The target is a lipocalin-like domain-containing protein from Flavobacterium, and the chain shown may be only one domain of it. Lipocalin folds are typically small β-barrels. The binder is a nanobody, a single antibody domain that reaches its target mainly through three loops, CDR1, CDR2 and CDR3. Every structure and binding effect described here is computed, not measured in a laboratory. Residues are numbered sequentially along each chain as shown.

Target sequence: MKKQILTLGAAALLLASCSSDDNGSSSIDQSLLHKKWYYVSYEVGGQNFPYDDHEACGKDYIELKADGTVRDVDVSDCEEVVDQYNYTVDGNTITLSLAGVTRTGKVLKLTGNTLQVEATFDFDGDGTAEVVKENYTSIQ

Starting binder sequence: DVQLQASGGGSVQAGGSLRLSCVASQNVSGFEYIGWYRQVPGSQRERVALILAGNIEYAGSVEGRFTISRDNAKNSIYLQMNNLKPEDSAVYYCRALQIRWYWGQGTQVTVSS

Modelled complex:
Amino acid sequence: MKKQILTLGAAALLLASCSSDDNGSSSIDQSLLHKKWYYVSYEVGGQNFPYDDHEACGKDYIELKADGTVRDVDVSDCEEVVDQYNYTVDGNTITLSLAGVTRTGKVLKLTGNTLQVEATFDFDGDGTAEVVKENYTSIQ
Amino acid sequence: DVQLQASGGGSVQAGGSLRLSCVASQNVSGFEYIGWYRQVPGSQRERVALILAGNIEYAGSVEGRFTISRDNAKNSIYLQMNNLKPEDSAVYYCRALQIRWYWGQGTQVTVSS
Repeated sequence: MKKQILTLGAAALLLASCSSDDNGSSSIDQSLLHKKWYYVSYEVGGQNFPYDDHEACGKDYIELKADGTVRDVDVSDCEEVVDQYNYTVDGNTITLSLAGVTRTGKVLKLTGNTLQVEATFDFDGDGTAEVVKENYTSIQ
Repeated sequence: DVQLQASGGGSVQAGGSLRLSCVASQNVSGFEYIGWYRQVPGSQRERVALILAGNIEYAGSVEGRFTISRDNAKNSIYLQMNNLKPEDSAVYYCRALQIRWYWGQGTQVTVSS
């Protein structure tokens, strides 16, 4: 039973459910978003799971750019493989889009070096959505 | 853990066709993202075809010639490559997302003039 924990990492390529929770319109400082965000960990069901897919030669990250694009960078065989998405921000909600599919996440924390985003998606592929918190750092 | 087994590469003359297959060790109906990538030695790996939540996108260089598909009953992902050109010569990789990213090992495609 315990050995299944290693497979619970959530991918940064995210696209699913919309959130329309209008419970307060806190806005974020979007200029703090515009940097590389390295994957750190995921929280599901009150448990924290370290991101375990970094290679010794380089870390995986997302980079949100001021022009509204995201670079999702997977270091594979010591080479960067880049996928590009689009994003927008409304209040504390980030919306990603790719190939006509959109997905939202709510920014829970944003500092100069910390980003935490909460999203709901089918984490384990069983048709039931779970709440997932994704933790990132700008420090390599 | 999910394993992806890619196959179907080979040599073909320009104008010919190949079909790449990628067999998953788990049910592919749960994959949110399914893609095919290619890499020429010394170049960056590039995505050529994508299924994302049922929507399909192609790189401009292959649109109209390549077709990505999924067969859930066979746990398989396909890339049908028609009207092949020498510039399509590359190592082709399948990729999928469920709870994490998975890559297949590469399969070589060589197109001679």

The target site mixes acid and grease. Strand residues D74, E79 and D83 and loop residue D77 supply negative charge, while V81, L98, A99, V101, A11 and F123 offer apolar surface, and R103 adds one positive charge. In the starting model, binder arginines R45, R47 and R95 pair with the aspartates, and binder E32 pairs with R103. CDR2 covers L98, A99 and V101, and CDR3 reaches A11 and F123. This starting design is the first baseline; a mutant replaces it only if its predicted affinity is higher.

What happens when the baseline takes two mutations together, E32V in CDR1 and N55L in CDR2?

Prediction: affinity falls by a large margin, and the baseline stays. E32 had formed a salt bridge with target R103, while the N55 side chain hydrogen-bonded to the backbone of A99 and rested against V101. Valine and leucine can do neither polar job, which probably hurts. The mutant has no reliable modelled placement, so its new contacts cannot be read, nor the two mutations separated.

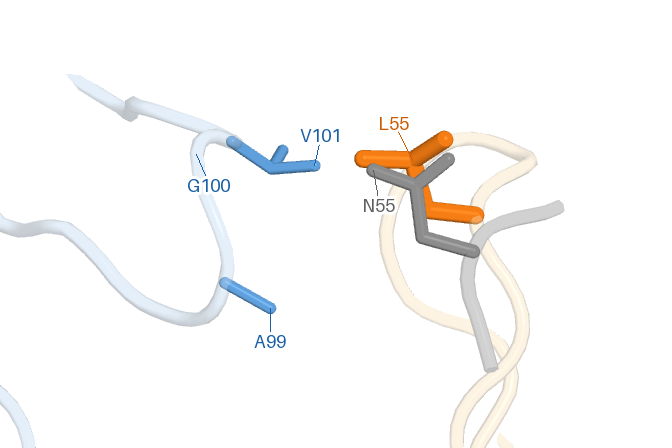
Close-up of N55L, with the old side chain in gray, the new one in orange and target residues A99, G100 and V101 in blue. Only one of the repeated predictions is pictured each time, with dashes for its possible hydrogen bonds; the text follows the consensus of the predictions, so the two can differ.

What does the single CDR3 mutation L97S do?

Prediction: affinity is essentially unchanged, so the baseline stays. L97 had lain against target A11; S97 only grazes I5 and A11. Elsewhere, binder D1 gains contact with K2 and I99 with G125. Perhaps the leucine's apolar contact was worth little, or these small gains offset its loss.

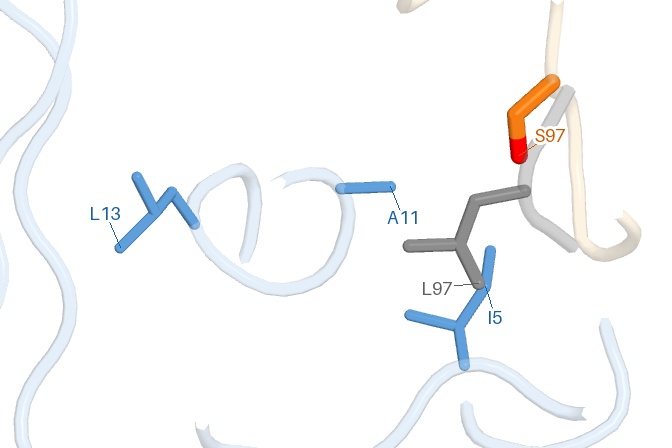
Close-up of L97S, with target residues I5, A11 and L13 drawn.

What if L97S is paired with its neighbor in CDR3, Q98R?

Prediction: the effect is positive, and this mutant becomes the baseline. Since L97S alone was neutral, the gain points toward Q98R, though it may need S97 beside it. The contacts do not explain it: S97 has no lasting target contact, and R98 touches G125 as slightly as Q98 did. A positive charge near an acidic surface could help at longer range, but that is only an inference.

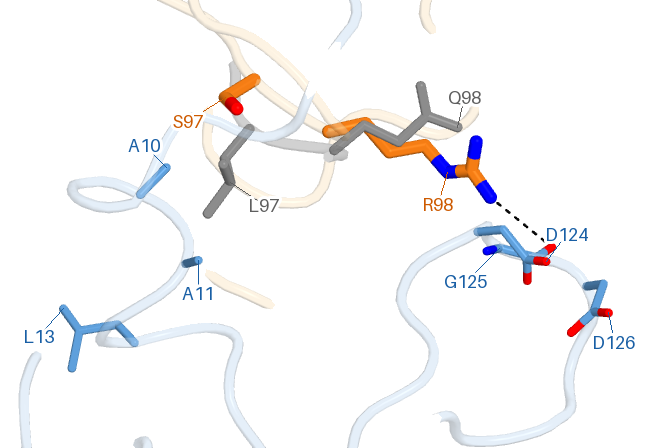
Close-up of L97S and Q98R, with target residues A10, A11, L13, D124, G125 and D126 drawn.

Now combine L50I in CDR2 with R100L in CDR3. How does this mutant compare?

Prediction: affinity drops sharply, and the baseline stays. L50 had rested on target L98, and R100 had lightly touched K3, Q4, I5 and T7. The mutant's placement is not reliable enough to show what replaces them. Losing the arginine's charge is one plausible cost, but the altered shape at position 50 could matter as much.

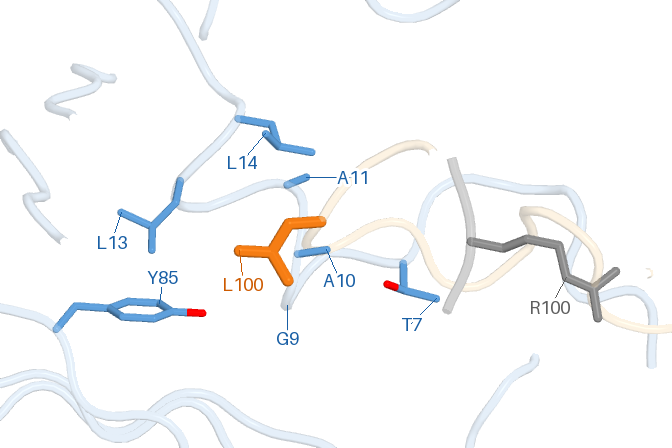
Close-up of R100L laid onto the earlier design's pose, with target residues T7, G9, A10, A11, L13, L14 and Y85 drawn.

How does the baseline respond to E57F in CDR2 together with R98H in CDR3?

Prediction: the effect is plainly negative, and the baseline stays. F57 still sits against A99, as E57 did. H98 gains a side-chain hydrogen bond to the backbone of D122, Y33 gains one to D83, and I99 reaches F123. Against these, N55 loses its hydrogen bond to the backbone of A99. That lost polar contact may contribute, but the blame cannot be divided between the mutations.

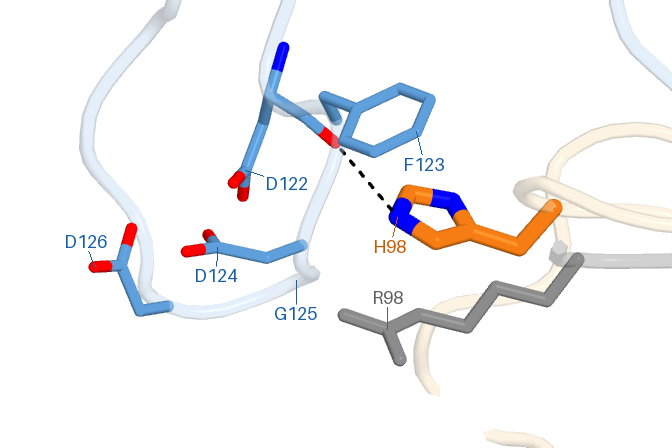
Close-up of R98H, with target residues D122, F123, D124, G125 and D126 drawn.

What do two CDR2 mutations, L50M and N55I, do together?

Prediction: affinity falls by a large margin, and the baseline is kept. L50 had covered L98, and N55 had combined its hydrogen bond to the backbone of A99 with contact on V101. Isoleucine, like the leucine tried earlier, has no polar group to replace that bond, a likely part of the loss. Again the model gives no trustworthy placement, and the role of L50M stays open.

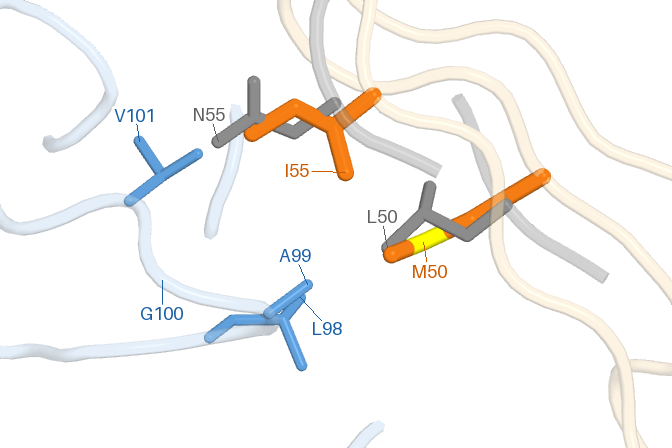
Close-up of N55I and L50M, with target residues L98, A99, G100 and V101 drawn.

What follows from replacing the large aromatic W101 in CDR3 with serine, W101S?

Prediction: affinity rises by a large margin, and this mutant is the new baseline. W101 had leaned on T7 and A10, whereas S101 makes only slight contact with D53 and D74. I99 gains contact with F123, while R95 loses its salt bridge with D74 but keeps the one with D83. Perhaps a small polar side chain suits the space beside these aspartates better than a bulky, largely apolar ring.

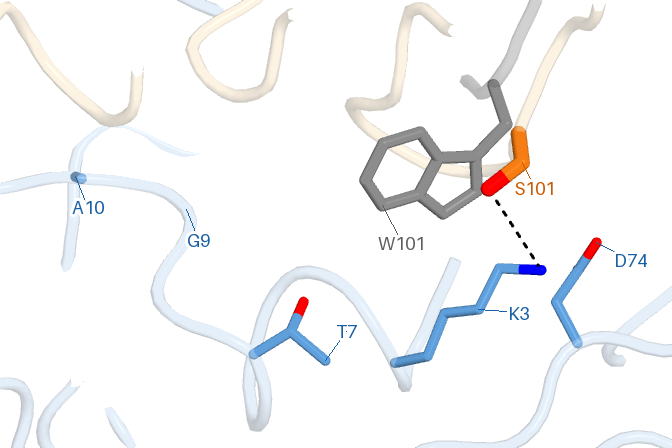
Close-up of W101S, with target residues K3, T7, G9, A10 and D74 drawn.

Next, Y33F in CDR1 joins I99V in CDR3. What is the result?

Prediction: the effect is positive, and the baseline moves to this mutant. Y33 had hydrogen-bonded to D83; F33, lacking the hydroxyl, rests on A11 instead. V99 keeps the contact with F123, adds L8, and forms a backbone-to-backbone hydrogen bond with G9. A53, R98 and R100 also gain contacts, with V101, G125 and G9. The added apolar contact may outweigh the lost hydrogen bond, though neither mutation can claim the gain alone.

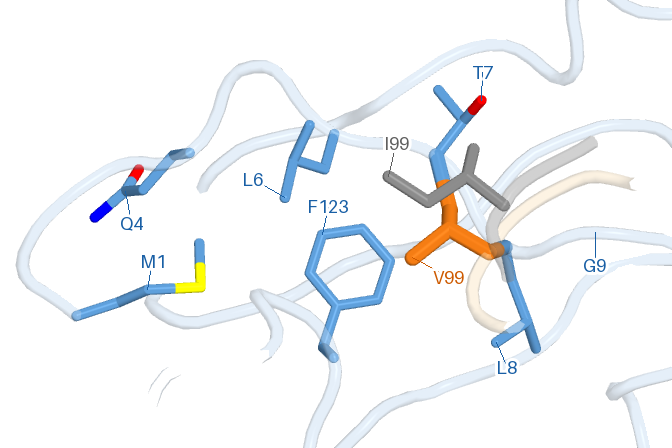
Close-up of I99V, with target residues M1, Q4, L6, T7, L8, G9 and F123 drawn.

How much depends on the CDR3 arginine changed by R95L?

Prediction: a great deal, for affinity falls sharply and the baseline stays. R95 had a salt bridge with D83; L95 finds no lasting target contact. The whole binder shifts, and A53 and N55 lose V101 while V99 loses L8. The simplest inference is that an uncharged side chain cannot satisfy the aspartate.

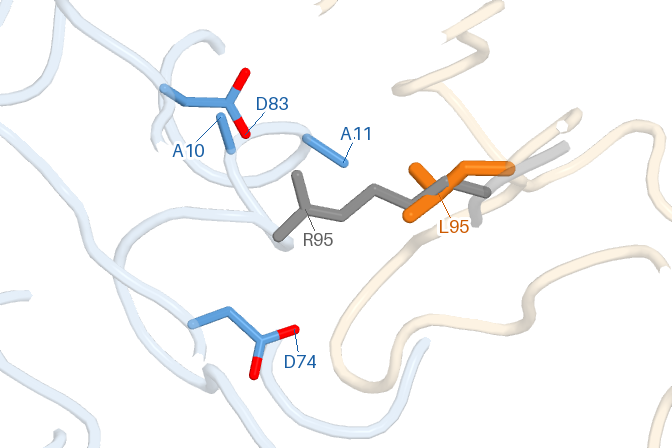
Close-up of R95L, with target residues A10, A11, D74 and D83 drawn.

Does the CDR2 mutation A53D, which adds a negative charge, change the outcome?

Prediction: hardly at all; affinity stays about level, and so does the baseline. D53 of the binder keeps A53's contact with V101 and adds a salt bridge with R103. Meanwhile V99 loses L8 and R100 loses its packing on G9. The new charge pairing may simply be cancelled by those losses.

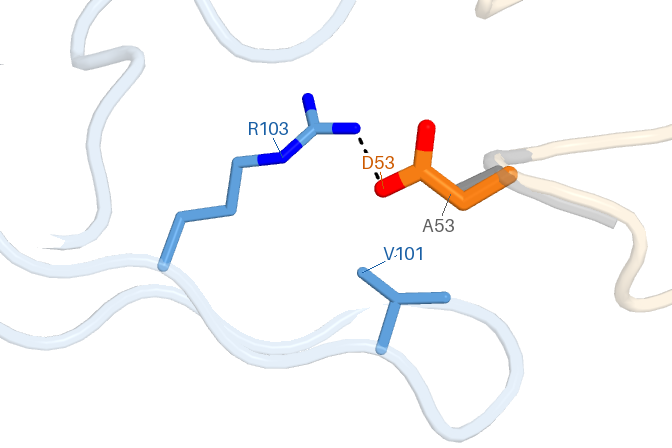
Close-up of A53D, with target residues V101 and R103 drawn.

What if the arginine at position 95 is given the opposite charge, R95D?

Prediction: the effect is strongly negative, and the baseline remains. The salt bridge with D83 disappears and D95 has no lasting target contact. The pose shifts: Q44 picks up R71 and E80, but R45 loses D77, and A53 and N55 lose V101. An acid facing an acidic patch should be repelled, which fits this result, while R95L suggests that losing the positive charge is already costly.

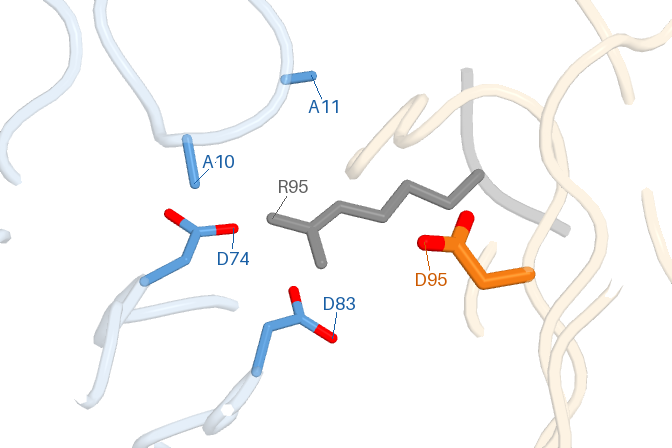
Close-up of R95D, with target residues A10, A11, D74 and D83 drawn.

How does a mutant with F33L in CDR1 and E57Y in CDR2 fare?

Prediction: affinity falls by a large margin, and the baseline stays. F33 had rested on A11; L33 only brushes Y85. Y57 keeps A99 and adds L98, yet the pose shifts, costing L50 its contact with L98, A53 its contact with V101, and N55 its hydrogen bond to the backbone of A99. Leucine lacks phenylalanine's flat aromatic ring, a possible factor, but E57Y could equally be responsible.

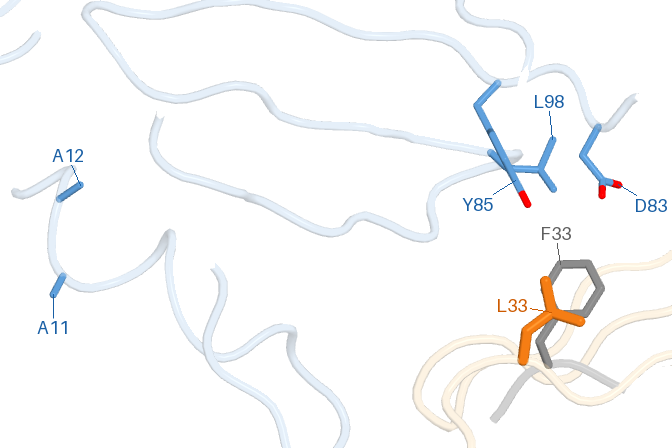
Close-up of F33L, with target residues A11, A12, D83, Y85 and L98 drawn.

Can the arginine at position 98 in CDR3 be stripped to glycine, R98G?

Prediction: yes, with little change in affinity; the baseline is not replaced. R98's side chain had hydrogen-bonded to the backbone of F123 and lain on G125. G98 instead uses its own backbone to hydrogen-bond with T7, and F33 gains G9 while V99 gains I5. A53 loses V101, and V99 loses its backbone hydrogen bond with G9. These exchanges may roughly balance, so R98's side chain looks dispensable in this background.

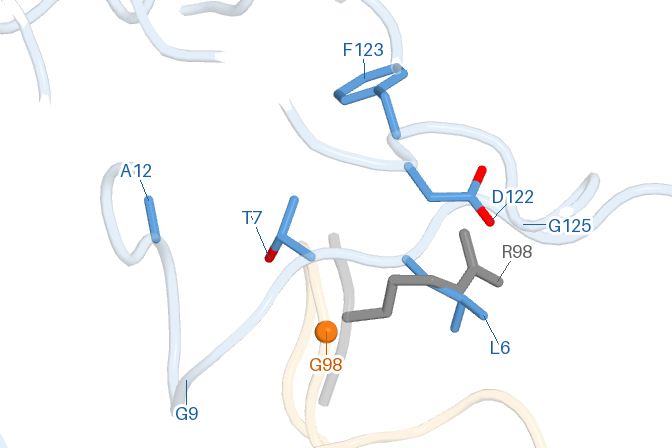
Close-up of R98G, with target residues L6, T7, G9, A12, D122, F123 and G125 drawn.

What do L52D and E57P, both in CDR2, do together?

Prediction: affinity drops sharply, and the baseline stays. L52 had spanned L14, L98, A99 and V101; D52 keeps only V101, though it gains a salt bridge with R103. P57 trades A99 for V101. The pose shifts, and N55 loses its hydrogen bond to the backbone of A99. A charged side chain is a poor substitute on an apolar surface, which may explain part of the loss, but E57P is not excluded.

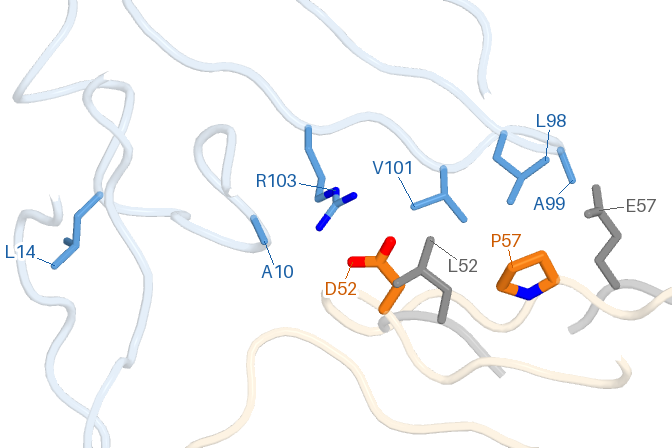
Close-up of L52D and E57P, with target residues A10, L14, L98, A99, V101 and R103 drawn.

And if position 52 becomes aromatic, L52Y, alongside G30F in CDR1?

Prediction: affinity is about the same, and the baseline holds. Y52 keeps L98 and V101, gives up L14 and A99, and gains a side-chain hydrogen bond to the backbone of L13. F30 now rests on G125, which G30 only grazed. Tyrosine can offer both apolar surface and a polar group, so this exchange may come out even.

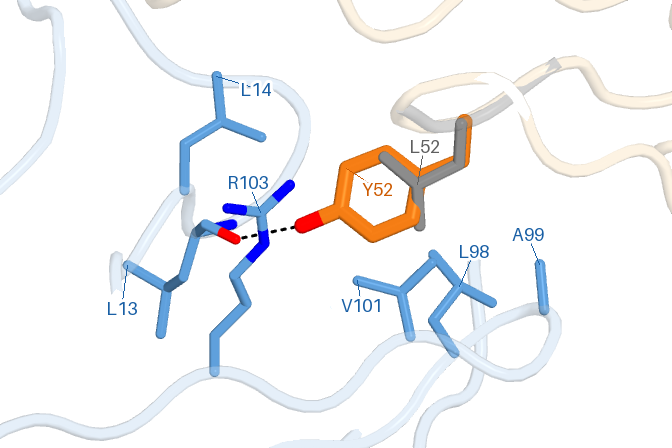
Close-up of L52Y, with target residues L13, L14, L98, A99, V101 and R103 drawn.

What is the effect of F33M in CDR1 with E57I in CDR2?

Prediction: strongly negative, so the baseline stays. M33 swaps F33's contact with A11 for one with L6, and I57 covers L98 and V101 as well as A99. Yet the pose shifts, with L50 and L52 both losing L98. Extra apolar contact at position 57 evidently does not guarantee a gain, and the two mutations cannot be separated.

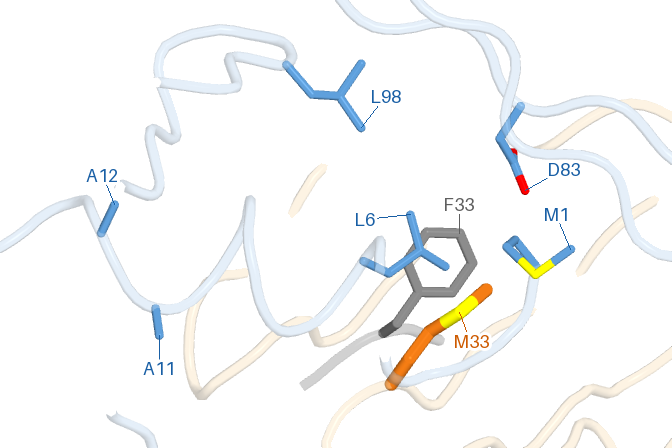
Close-up of F33M, with target residues M1, L6, A11, A12, D83 and L98 drawn.

Finally, how do L50P in CDR2 and R98S in CDR3 act together?

Prediction: affinity falls by a large margin, and the baseline is unchanged. L50 had rested on L98, but P50 has no lasting target contact. S98 touches F123 without R98's hydrogen bond to its backbone. The pose shifts, and V99 loses both L8 and its backbone hydrogen bond with G9. Because R98G was neutral, suspicion falls on L50P, whose rigid ring may disturb the loop, though serine is not glycine and the case stays open.

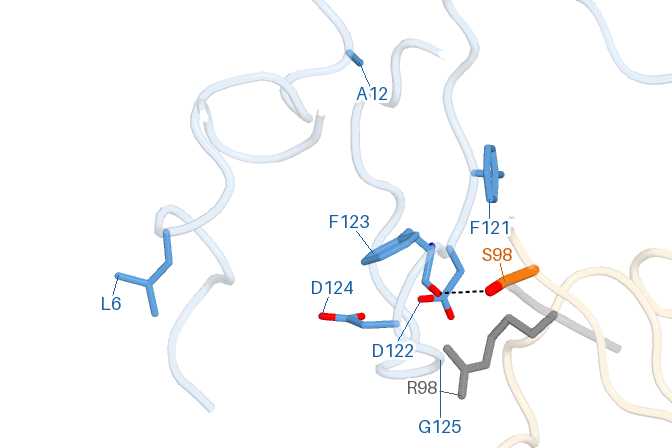
Close-up of R98S, with target residues L6, A12, F121, D122, F123, D124 and G125 drawn.

The best design is therefore the one reached with Y33F and I99V, on top of L97S, Q98R and W101S. Its predicted affinity is far higher than that of the starting binder.

Final binder sequence: DVQLQASGGGSVQAGGSLRLSCVASQNVSGFEFIGWYRQVPGSQRERVALILAGNIEYAGSVEGRFTISRDNAKNSIYLQMNNLKPEDSAVYYCRASRVRSYWGQGTQVTVSS

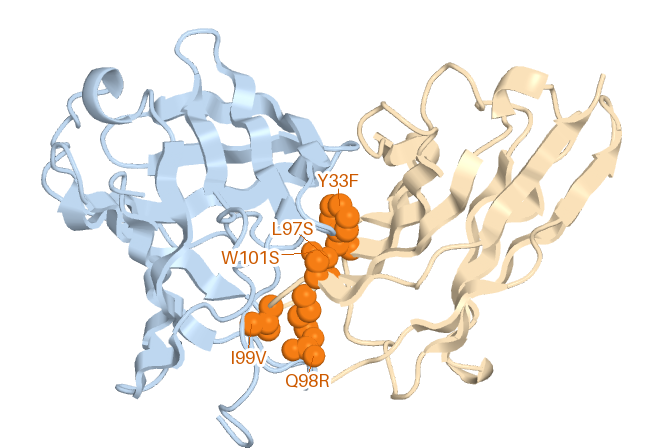
The whole final complex, with the target in pale blue, the binder in pale orange and the side chains that differ from the start as orange spheres.

What does this target want from a binder? The predictions favor positive charge facing its acidic strands. R95 is the clearest case, since both a neutral and a negative replacement fail there; R45 and R47 also pair with aspartates but were never varied. In CDR2, they favor keeping L50 against L98 and N55 bonded to the backbone of A99, although every mutation at these positions came with another. Position 52 seems to accept leucine or tyrosine, both able to cover apolar surface, while aspartate appeared only in a losing pair. Position 53 tolerates alanine or aspartate.

In CDR3, the predictions favor a small serine over tryptophan at 101, and valine at 99 alongside phenylalanine at 33. Position 98 is forgiving: arginine arrived with a gain, yet glycine later did as well. Leucine and methionine at 33, and every replacement of E57, appeared only in losing pairs, so leaving F33 and E57 alone is the cautious choice. Above all, avoid removing the charge at 95, and do not assume that more contacts mean tighter binding: several mutants gained contacts and were still predicted to bind worse.